Target, a bacterial (Pseudomonadota) coenzyme Q-binding protein COQ10 START domain-containing protein: MAVIEKSVLIERSAEQMFALVDGVEDYPKFLPWCGGSEVIERTPEKTVARVHINYHGVKSHFSTENFKEFPTAMGMKLVDGPFRKLDGSWRFKPLTEQACKVEFHLHYEFSSKLLEKVIGPVFSHIAGSFVESFVKRAYATR

Starting minibinder, 63 residues: SMSLREIFEILVEAFRKLRGVSPEDRRIFERLVEEFRRRGGDEDSELVLFAMALNFLSVARRQ

Predicted complex (target, then binder):
Amino acid sequence: MAVIEKSVLIERSAEQMFALVDGVEDYPKFLPWCGGSEVIERTPEKTVARVHINYHGVKSHFSTENFKEFPTAMGMKLVDGPFRKLDGSWRFKPLTEQACKVEFHLHYEFSSKLLEKVIGPVFSHIAGSFVESFVKRAYATR
Amino acid sequence: SMSLREIFEILVEAFRKLRGVSPEDRRIFERLVEEFRRRGGDEDSELVLFAMALNFLSVARRQ
């Protein structure tokens, strides 16, 4: 079991950051690897979505079930992939009406120790880049 | 922690050991290798490595 944790302080409300992360249909606009997205189900408590990867000829997809507690928390479960386990979570901790702490956690296991050695460091780098993309998007929009 | 170049070298070596790689998957792999070398380890190099890892995993699952 491996855990990746990233956090950032941002001058946006918890509500704003929650909405940005929950807005899966907008991901293709600002995530360079994202070739498309579809929202399959959306309720106040759950979002089910499919996200398409399209990057330099590599095409893949994953589906998520996101369990939501507006505006402070979102748990994420990936349905498909080469992992024995892959779960994520977001926390949006209010600091003021105009600022929050965003925390991202990723828990994963590979079926192979070789893959874990190679892919684990990539995941650590990608997790940081992923969070940064949302920060940039937040400040690029109001 | 492992540098982006160290990760790249490990991915390249792992891919070269794979059997039954289709011409398309090999072409994608070679394109990603060229792209990583051209970028010289900038921020976008992380995305190239991620794509290489996904390509490797896709091919490896078919073994």
């Amino acid at each position: 079991m491996a855990v990746i944790e990233k956090s950032v302080l941002i001058e946006r409300s918890a509500e704003q950051m929650f909405a940005l992360v929950d807005g899966v249909e907008d991901y293709p606009k600002f995530l360079p690897w994202c070739g498309g997205s579809e929202v399959i189900e959306r309720t106040p408590e759950k979002t089910v979505a499919r996200v398409h990867i399209n990057y330099h000829g590599v095409k893949s997809h994953f589906s998520t079930e996101n369990f939501k507690e507006f505006p402070t928390a979102m748990g994420m479960k990936l349905v498909d992939g080469p992992f024995r386990k892959l779960d994520g979570s977001w926390r949006f901790k209010p600091l003021t009406e105009q600022a929050c702490k965003v925390e991202f956690h990723l828990h994963y296991e590979f079926s192979s120790k070789l893959l874990e050695k190679v892919i684990g460091p990539v995941f650590s780098h990608i997790a940081g880049s992923f969070v940064e993309s949302f920060v940039k998007r937040a400040y690029a929009t109001r | 922690s492992m540098s982006l170049r160290e990760i790249f070298e490990i991915l390249v070596e792992a891919f070269r050991k794979l059997r039954g790689v289709s011409p398309e998957d090999r072409r994608i792999f070679e394109r990603l290798v060229e792209e990583f070398r051209r970028r010289g380890g900038d921020e976008d190099s992380e995305l190239v490595l991620f794509a290489m890892a996904l390509n490797f995993l896709s091919v490896a699952r078919r073994q």

The site combines a helical stretch of the target, including Leu115, Val118, Val122 and His125, with strand and loop residues around Ile53 to Val58. The binder approaches it with three helices. All structures and binding outcomes here come from computation, not experiment. Each round mutates the template, the best binder so far.

## Round 1: E35Q and L54H

Problem: Binder Glu35 (helix 2) touches target His56, and Leu54 (helix 3) lies against target Ile53 and Val58. What do E35Q and L54H do?

Solution: Predicted binding is reduced, so the template stays. Gln35 still touches His56, while His54 meets target Ile53, Ser60 and Pro82. Binder Arg31 loses its hydrogen bond to the His56 backbone. A polar ring may suit this greasy patch poorly, but either mutation could be responsible.

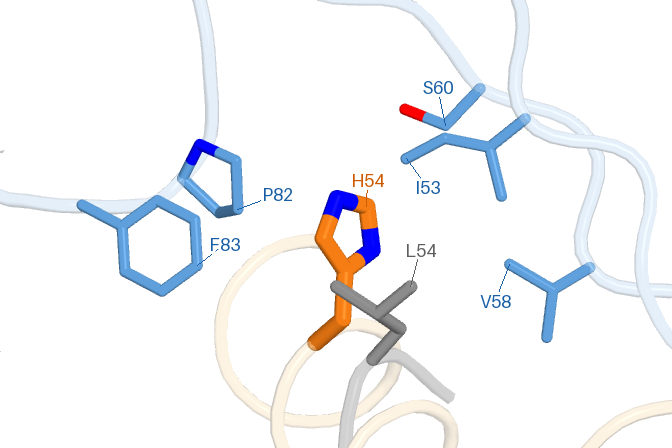
L54H beside target Ile53, Val58, Ser60, Pro82 and Phe83, with the old side chain gray, the new one orange and target residues blue. Here and below, any dashes link polar atoms that lie close in one sampled model; the description keeps to bonds found in a majority of the models.

## Round 2: A60V

Problem: Binder Ala60, on helix 3, has no steady target contact. Does A60V matter?

Solution: Predicted binding is improved, and A60V enters the template. Val60 reaches target Leu115, probably burying hydrophobic surface that alanine is too short to cover.

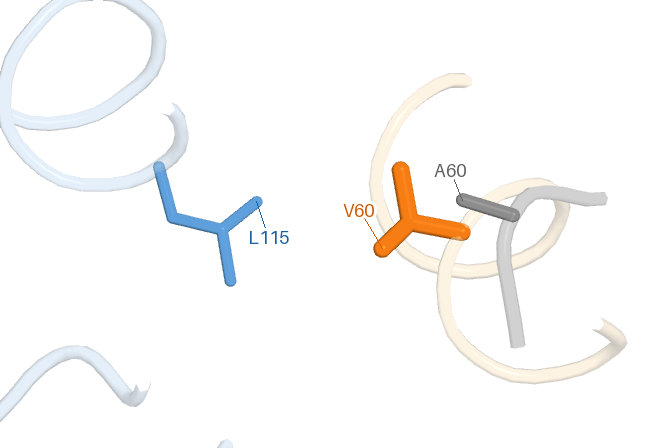
A60V beside target Leu115.

## Round 3: E46A

Problem: Binder Glu46, on helix 3, rests against target His125 and hydrogen-bonds to it. How does E46A fare?

Solution: Predicted binding is sharply reduced, and no reliable placement of the binder emerges. Alanine has neither glutamate's reach nor its carboxylate, which suggests that a polar anchor is lost.

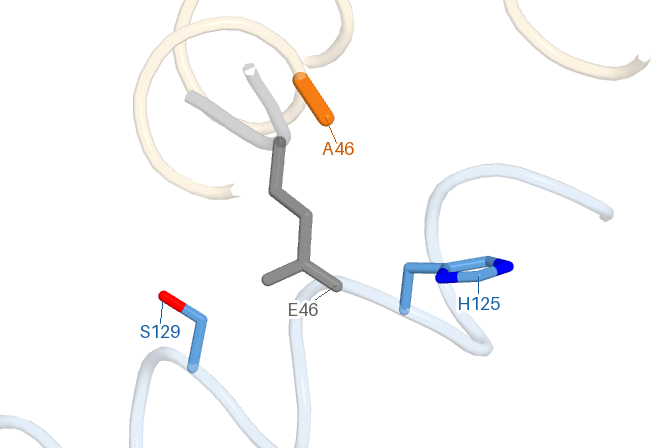
E46A, overlaid on the template's pose, with target His125 and Ser129.

## Round 4: L32M

Problem: Binder Leu32, on helix 2, leans on target His56. What follows from L32M?

Solution: The mutation reduces predicted binding and is dropped. Met32 still touches His56, and binder Ala53 shifts from target Ile119 to Val122. The contacts offer no clear explanation.

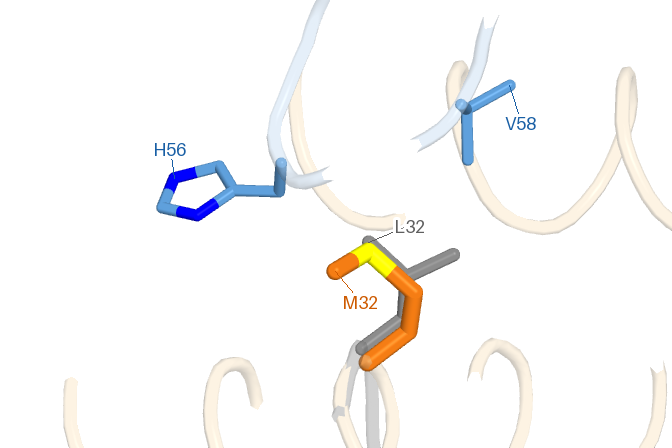
L32M near target His56 and Val58.

## Round 5: E43Y and L54T

Problem: In the template, binder Glu43 forms a salt bridge with target Lys136, and Leu54 touches target Ile53 and Phe83. What about E43Y with L54T?

Solution: Predicted binding is essentially unchanged, and neither is kept. Tyr43 finds no steady partner, while Thr54 contacts target Ile53 and Val58. The salt bridge may be dispensable, unless threonine offsets its loss.

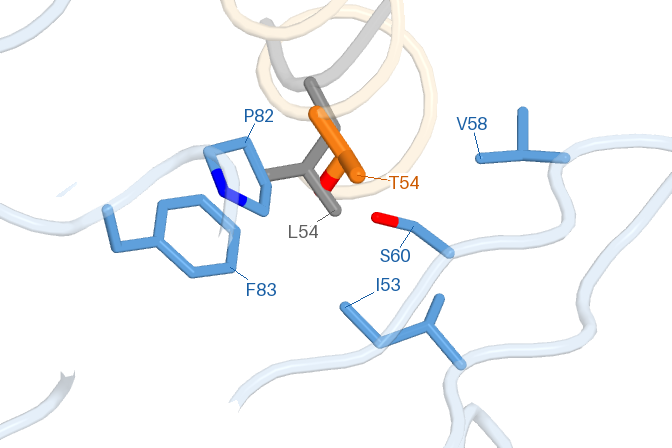
L54T among target Ile53, Val58, Ser60, Pro82 and Phe83.

## Round 6: I7A and R61S

Problem: Binder Ile7 (helix 1) covers target Pro121, Val122 and His125. Arg61 (helix 3) touches target Pro82 and hydrogen-bonds to the Gly81 backbone. What do I7A and R61S do?

Solution: Predicted binding is greatly reduced, leaving the binder's position uncertain. Shortening both side chains probably removes packing, though this round cannot divide the blame.

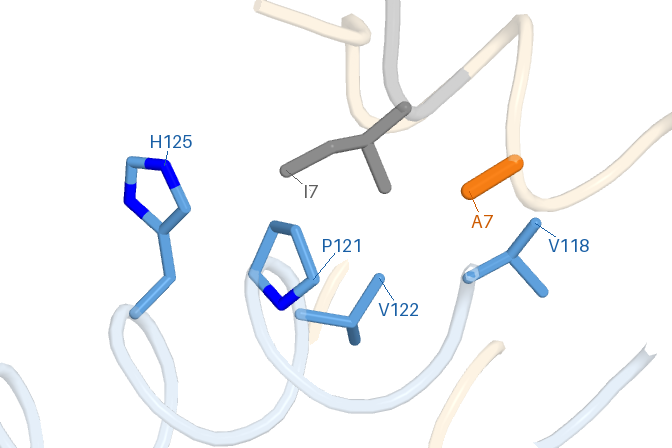
I7A with target Val118, Pro121, Val122 and His125.

## Round 7: V48I and L54I

Problem: On helix 3, binder Val48 grazes target Tyr55, and Leu54 touches target Ile53 and Phe83. How do V48I and L54I fare?

Solution: Together they improve predicted binding and join the template. Ile48 still only grazes Tyr55, while Ile54 contacts target Ile53 and Val58. Binder Phe50 gains target Trp33. Isoleucine, branched like threonine but wholly nonpolar, may fit position 54 well, although neither mutation is tested alone.

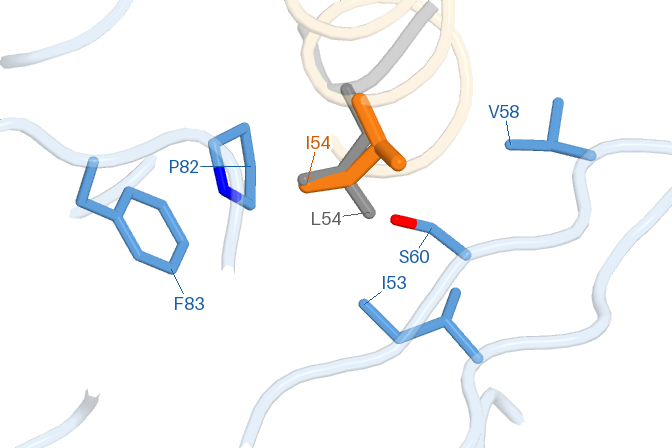
L54I among target Ile53, Val58, Ser60, Pro82 and Phe83.

## Round 8: E46A and F50L

Problem: Binder Glu46 now hydrogen-bonds to target His125 and Ser129, and Phe50, a turn away, contacts target Trp33, Ile53 and Ile126. What happens with E46A and F50L?

Solution: Predicted binding is heavily reduced, with no dependable model of the complex. E46A alone does the same in round 3, so the effect of F50L remains unknown.

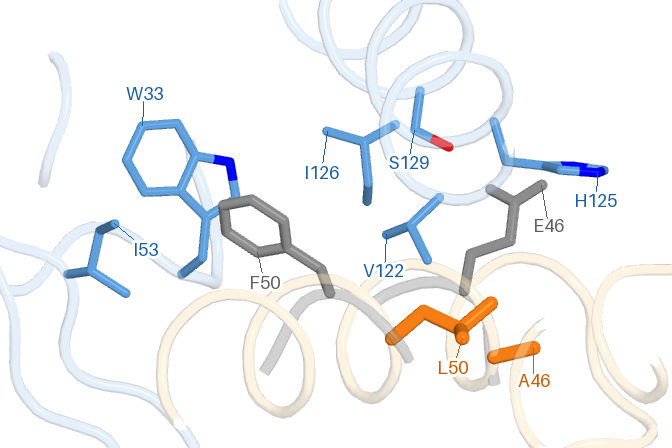
F50L and E46A, overlaid on the template's pose, with target Trp33, Ile53, Val122, His125, Ile126 and Ser129.

## Round 9: L4F

Problem: Binder Leu4, early in helix 1, touches target His125. What does L4F change?

Solution: Predicted binding is about the same, so leucine stays. Phe4 also touches His125. Binder Glu46 loses its hydrogen bond to that histidine but gains contact with target Ile126, so the changes may balance.

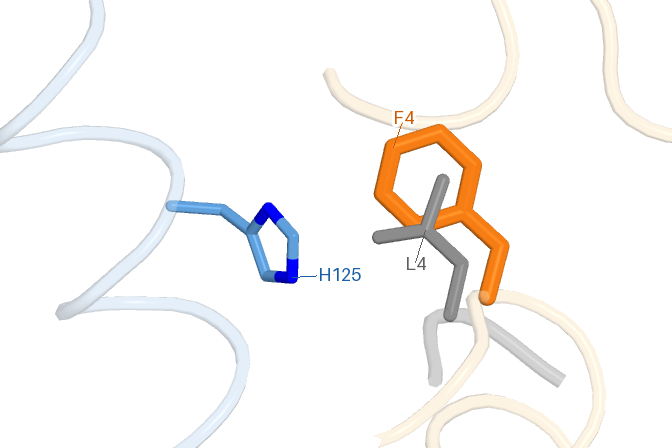
L4F beside target His125.

## Round 10: L11F and N55R

Problem: Binder Leu11 (helix 1) rests on target Val118, and Asn55 (helix 3) brushes target Val58. What comes of L11F with N55R?

Solution: The pair greatly reduces predicted binding and is discarded. Phe11 reaches target Val118 and Ile119, while Arg55 skims target Gly57, Val58 and Lys59. Binder Glu43 loses its salt bridge. The ring may crowd the interface, or the arginine may repel Lys59.

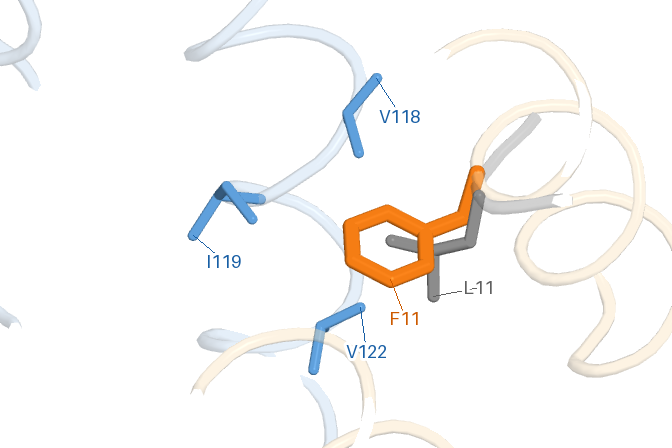
L11F with target Val118, Ile119 and Val122.

## Round 11: I10N and L11V

Problem: Binder Ile10 and Leu11, on helix 1, both contact target Val118. How do I10N and L11V fare?

Solution: Predicted binding is greatly improved, and both enter the template. Val11 keeps the contact, while Asn10 hardly reaches Val118. Binder Ala14, Glu46 and Leu49 gain target Val118, Ile126 and Val122, respectively. Less bulk may let the helices settle closer, though the credit cannot be split.

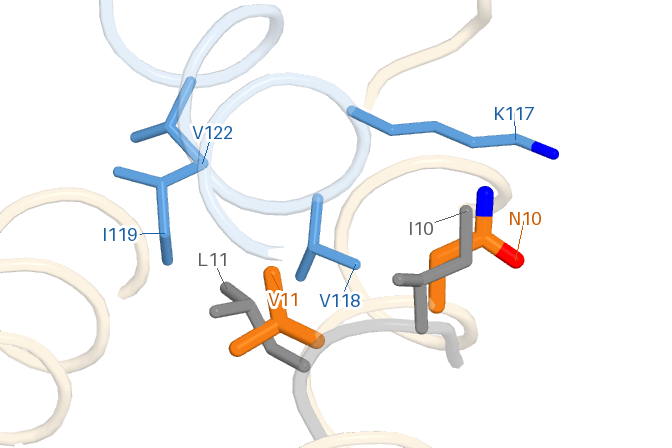
L11V and I10N with target Lys117, Val118, Ile119 and Val122.

## Round 12: E46D

Problem: Binder Glu46 hydrogen-bonds to target His125 and Ser129 and lies against His125 and Ile126. What does E46D do?

Solution: Predicted binding is sharply reduced. Asp46 retains only the Ile126 contact. The charge is the same but the side chain is one carbon shorter, so reach appears to matter.

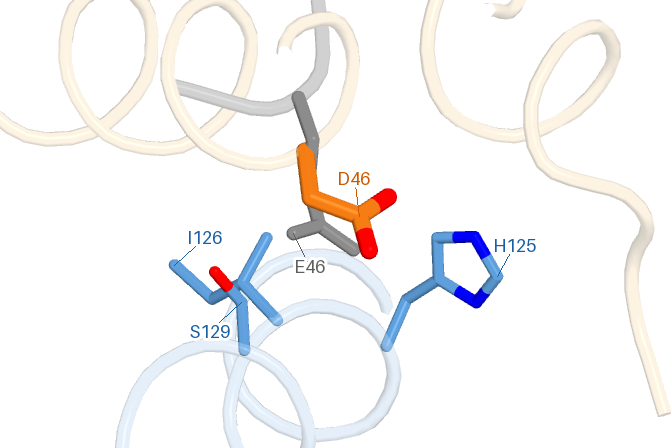
E46D with target His125, Ile126 and Ser129.

## Round 13: I7Q

Problem: Binder Ile7 sits on target Pro121, Val122 and His125. What follows from I7Q?

Solution: Again predicted binding is greatly reduced. Gln7 keeps Pro121 and Val122 but loses His125, and binder Glu46 loses target Ile126 and Ser129. A polar amide probably suits this largely nonpolar surface poorly and may unsettle the nearby anchor.

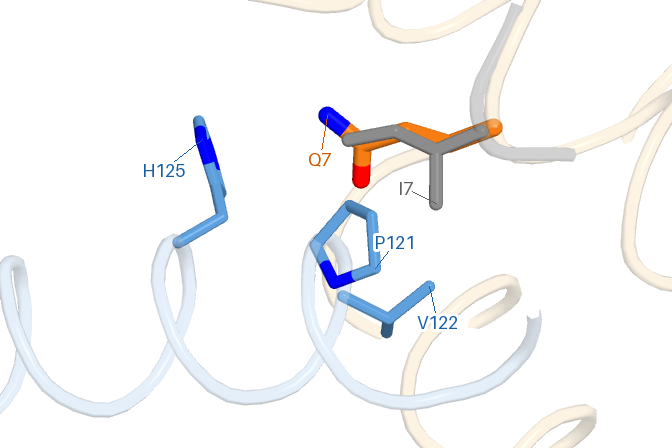
I7Q with target Pro121, Val122 and His125.

## Round 14: I7L and E46D

Problem: Binder Ile7 and Glu46 both touch target His125, among other partners. What happens when I7L accompanies E46D?

Solution: Predicted binding is much reduced, and the template stands. Leu7 keeps isoleucine's contacts. Asp46 hydrogen-bonds to target His125 but misses Ser129 and Ile126. E46D alone could explain the loss, so leucine cannot be judged.

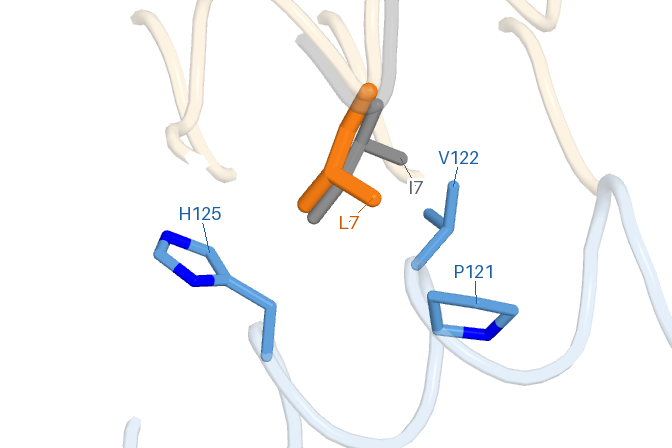
I7L with target Pro121, Val122 and His125.

## Round 15: N55L and R61D

Problem: Binder Asn55 touches target Val58, while Arg61 contacts target Pro82 and the Gly81 backbone. How do N55L and R61D fare?

Solution: They leave predicted binding roughly unchanged and are not kept. Leu55 still touches Val58, and Asp61 has no steady contact. Unless leucine compensates, Arg61 contributes little, which points toward I7A as the likelier cause in round 6.

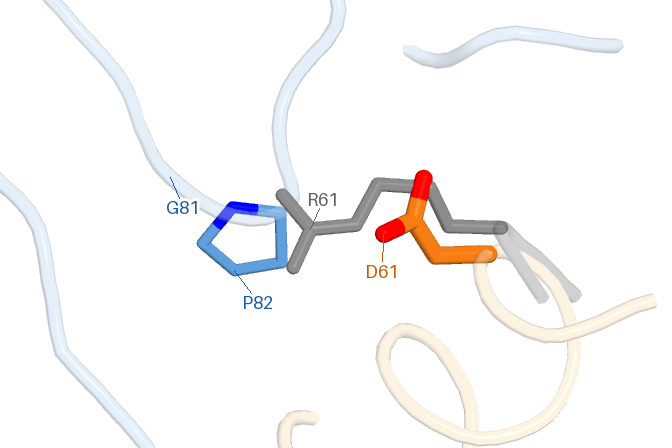
R61D near target Gly81 and Pro82.

## Round 16: L4F and A51F

Problem: Binder Leu4 touches target His125, and Ala51 (helix 3) touches target Val58. What do L4F and A51F do?

Solution: Predicted binding is greatly reduced. Phe4 stays on His125, while Phe51 meets target Trp33, Ile53 and Tyr55, and binder Phe50 loses Trp33. L4F is neutral on an earlier template, so A51F is the likely cause, perhaps by displacing its neighbor.

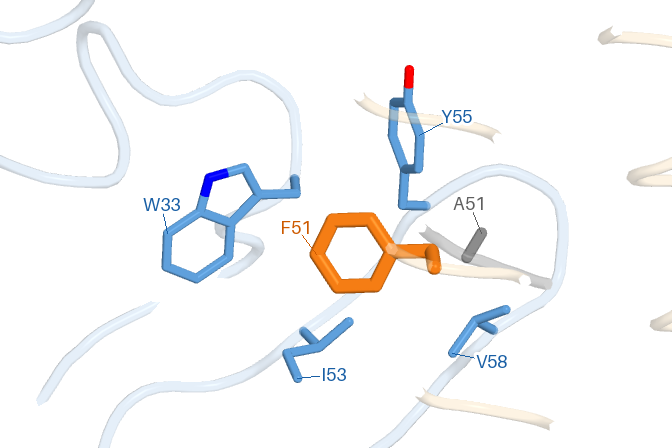
A51F with target Trp33, Ile53, Tyr55 and Val58.

## What the target wants

The best design comes from round 11 and carries I10N, L11V, V48I, L54I and A60V. Its predicted binding is greatly improved over the start, and its interface is modelled with confidence.

Final sequence: SMSLREIFENVVEAFRKLRGVSPEDRRIFERLVEEFRRRGGDEDSELILFAMAINFLSVVRRQ

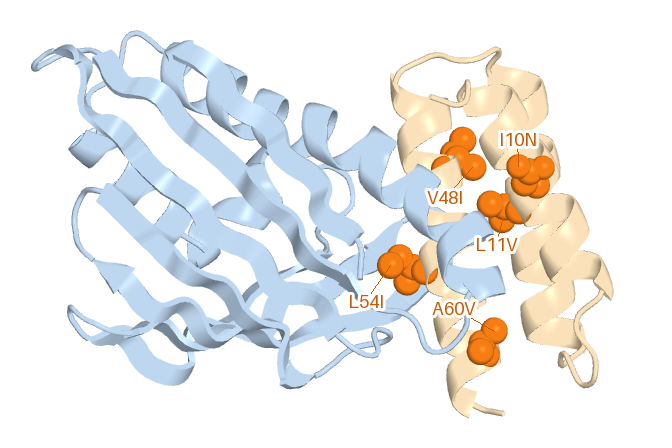
The final complex, with the target pale blue, the binder pale orange and side chains that differ from the start as orange spheres.

The predictions favor glutamate at binder position 46, long enough to reach target His125 and Ser129, and hydrophobic Ile7 over target Pro121, Val122 and His125. Near target Val118, they favor the less bulky pairing of Asn10 and Val11.

Helix 3 supplies much of the nonpolar contact. The favored arrangement has Val60 on target Leu115, Ile54 (introduced with Ile48) against target Ile53 and Val58, and a small Ala51. Binder Phe50 and Leu57 are well connected, but their individual importance is untested. On helix 2, leucine is preferred to methionine at position 32. Binder positions 4, 43 and 61 appear more tolerant.

The predictions argue against shortening Glu46, making position 7 polar or tiny, and, less certainly, placing aromatic rings at positions 11 or 51 or histidine at 54.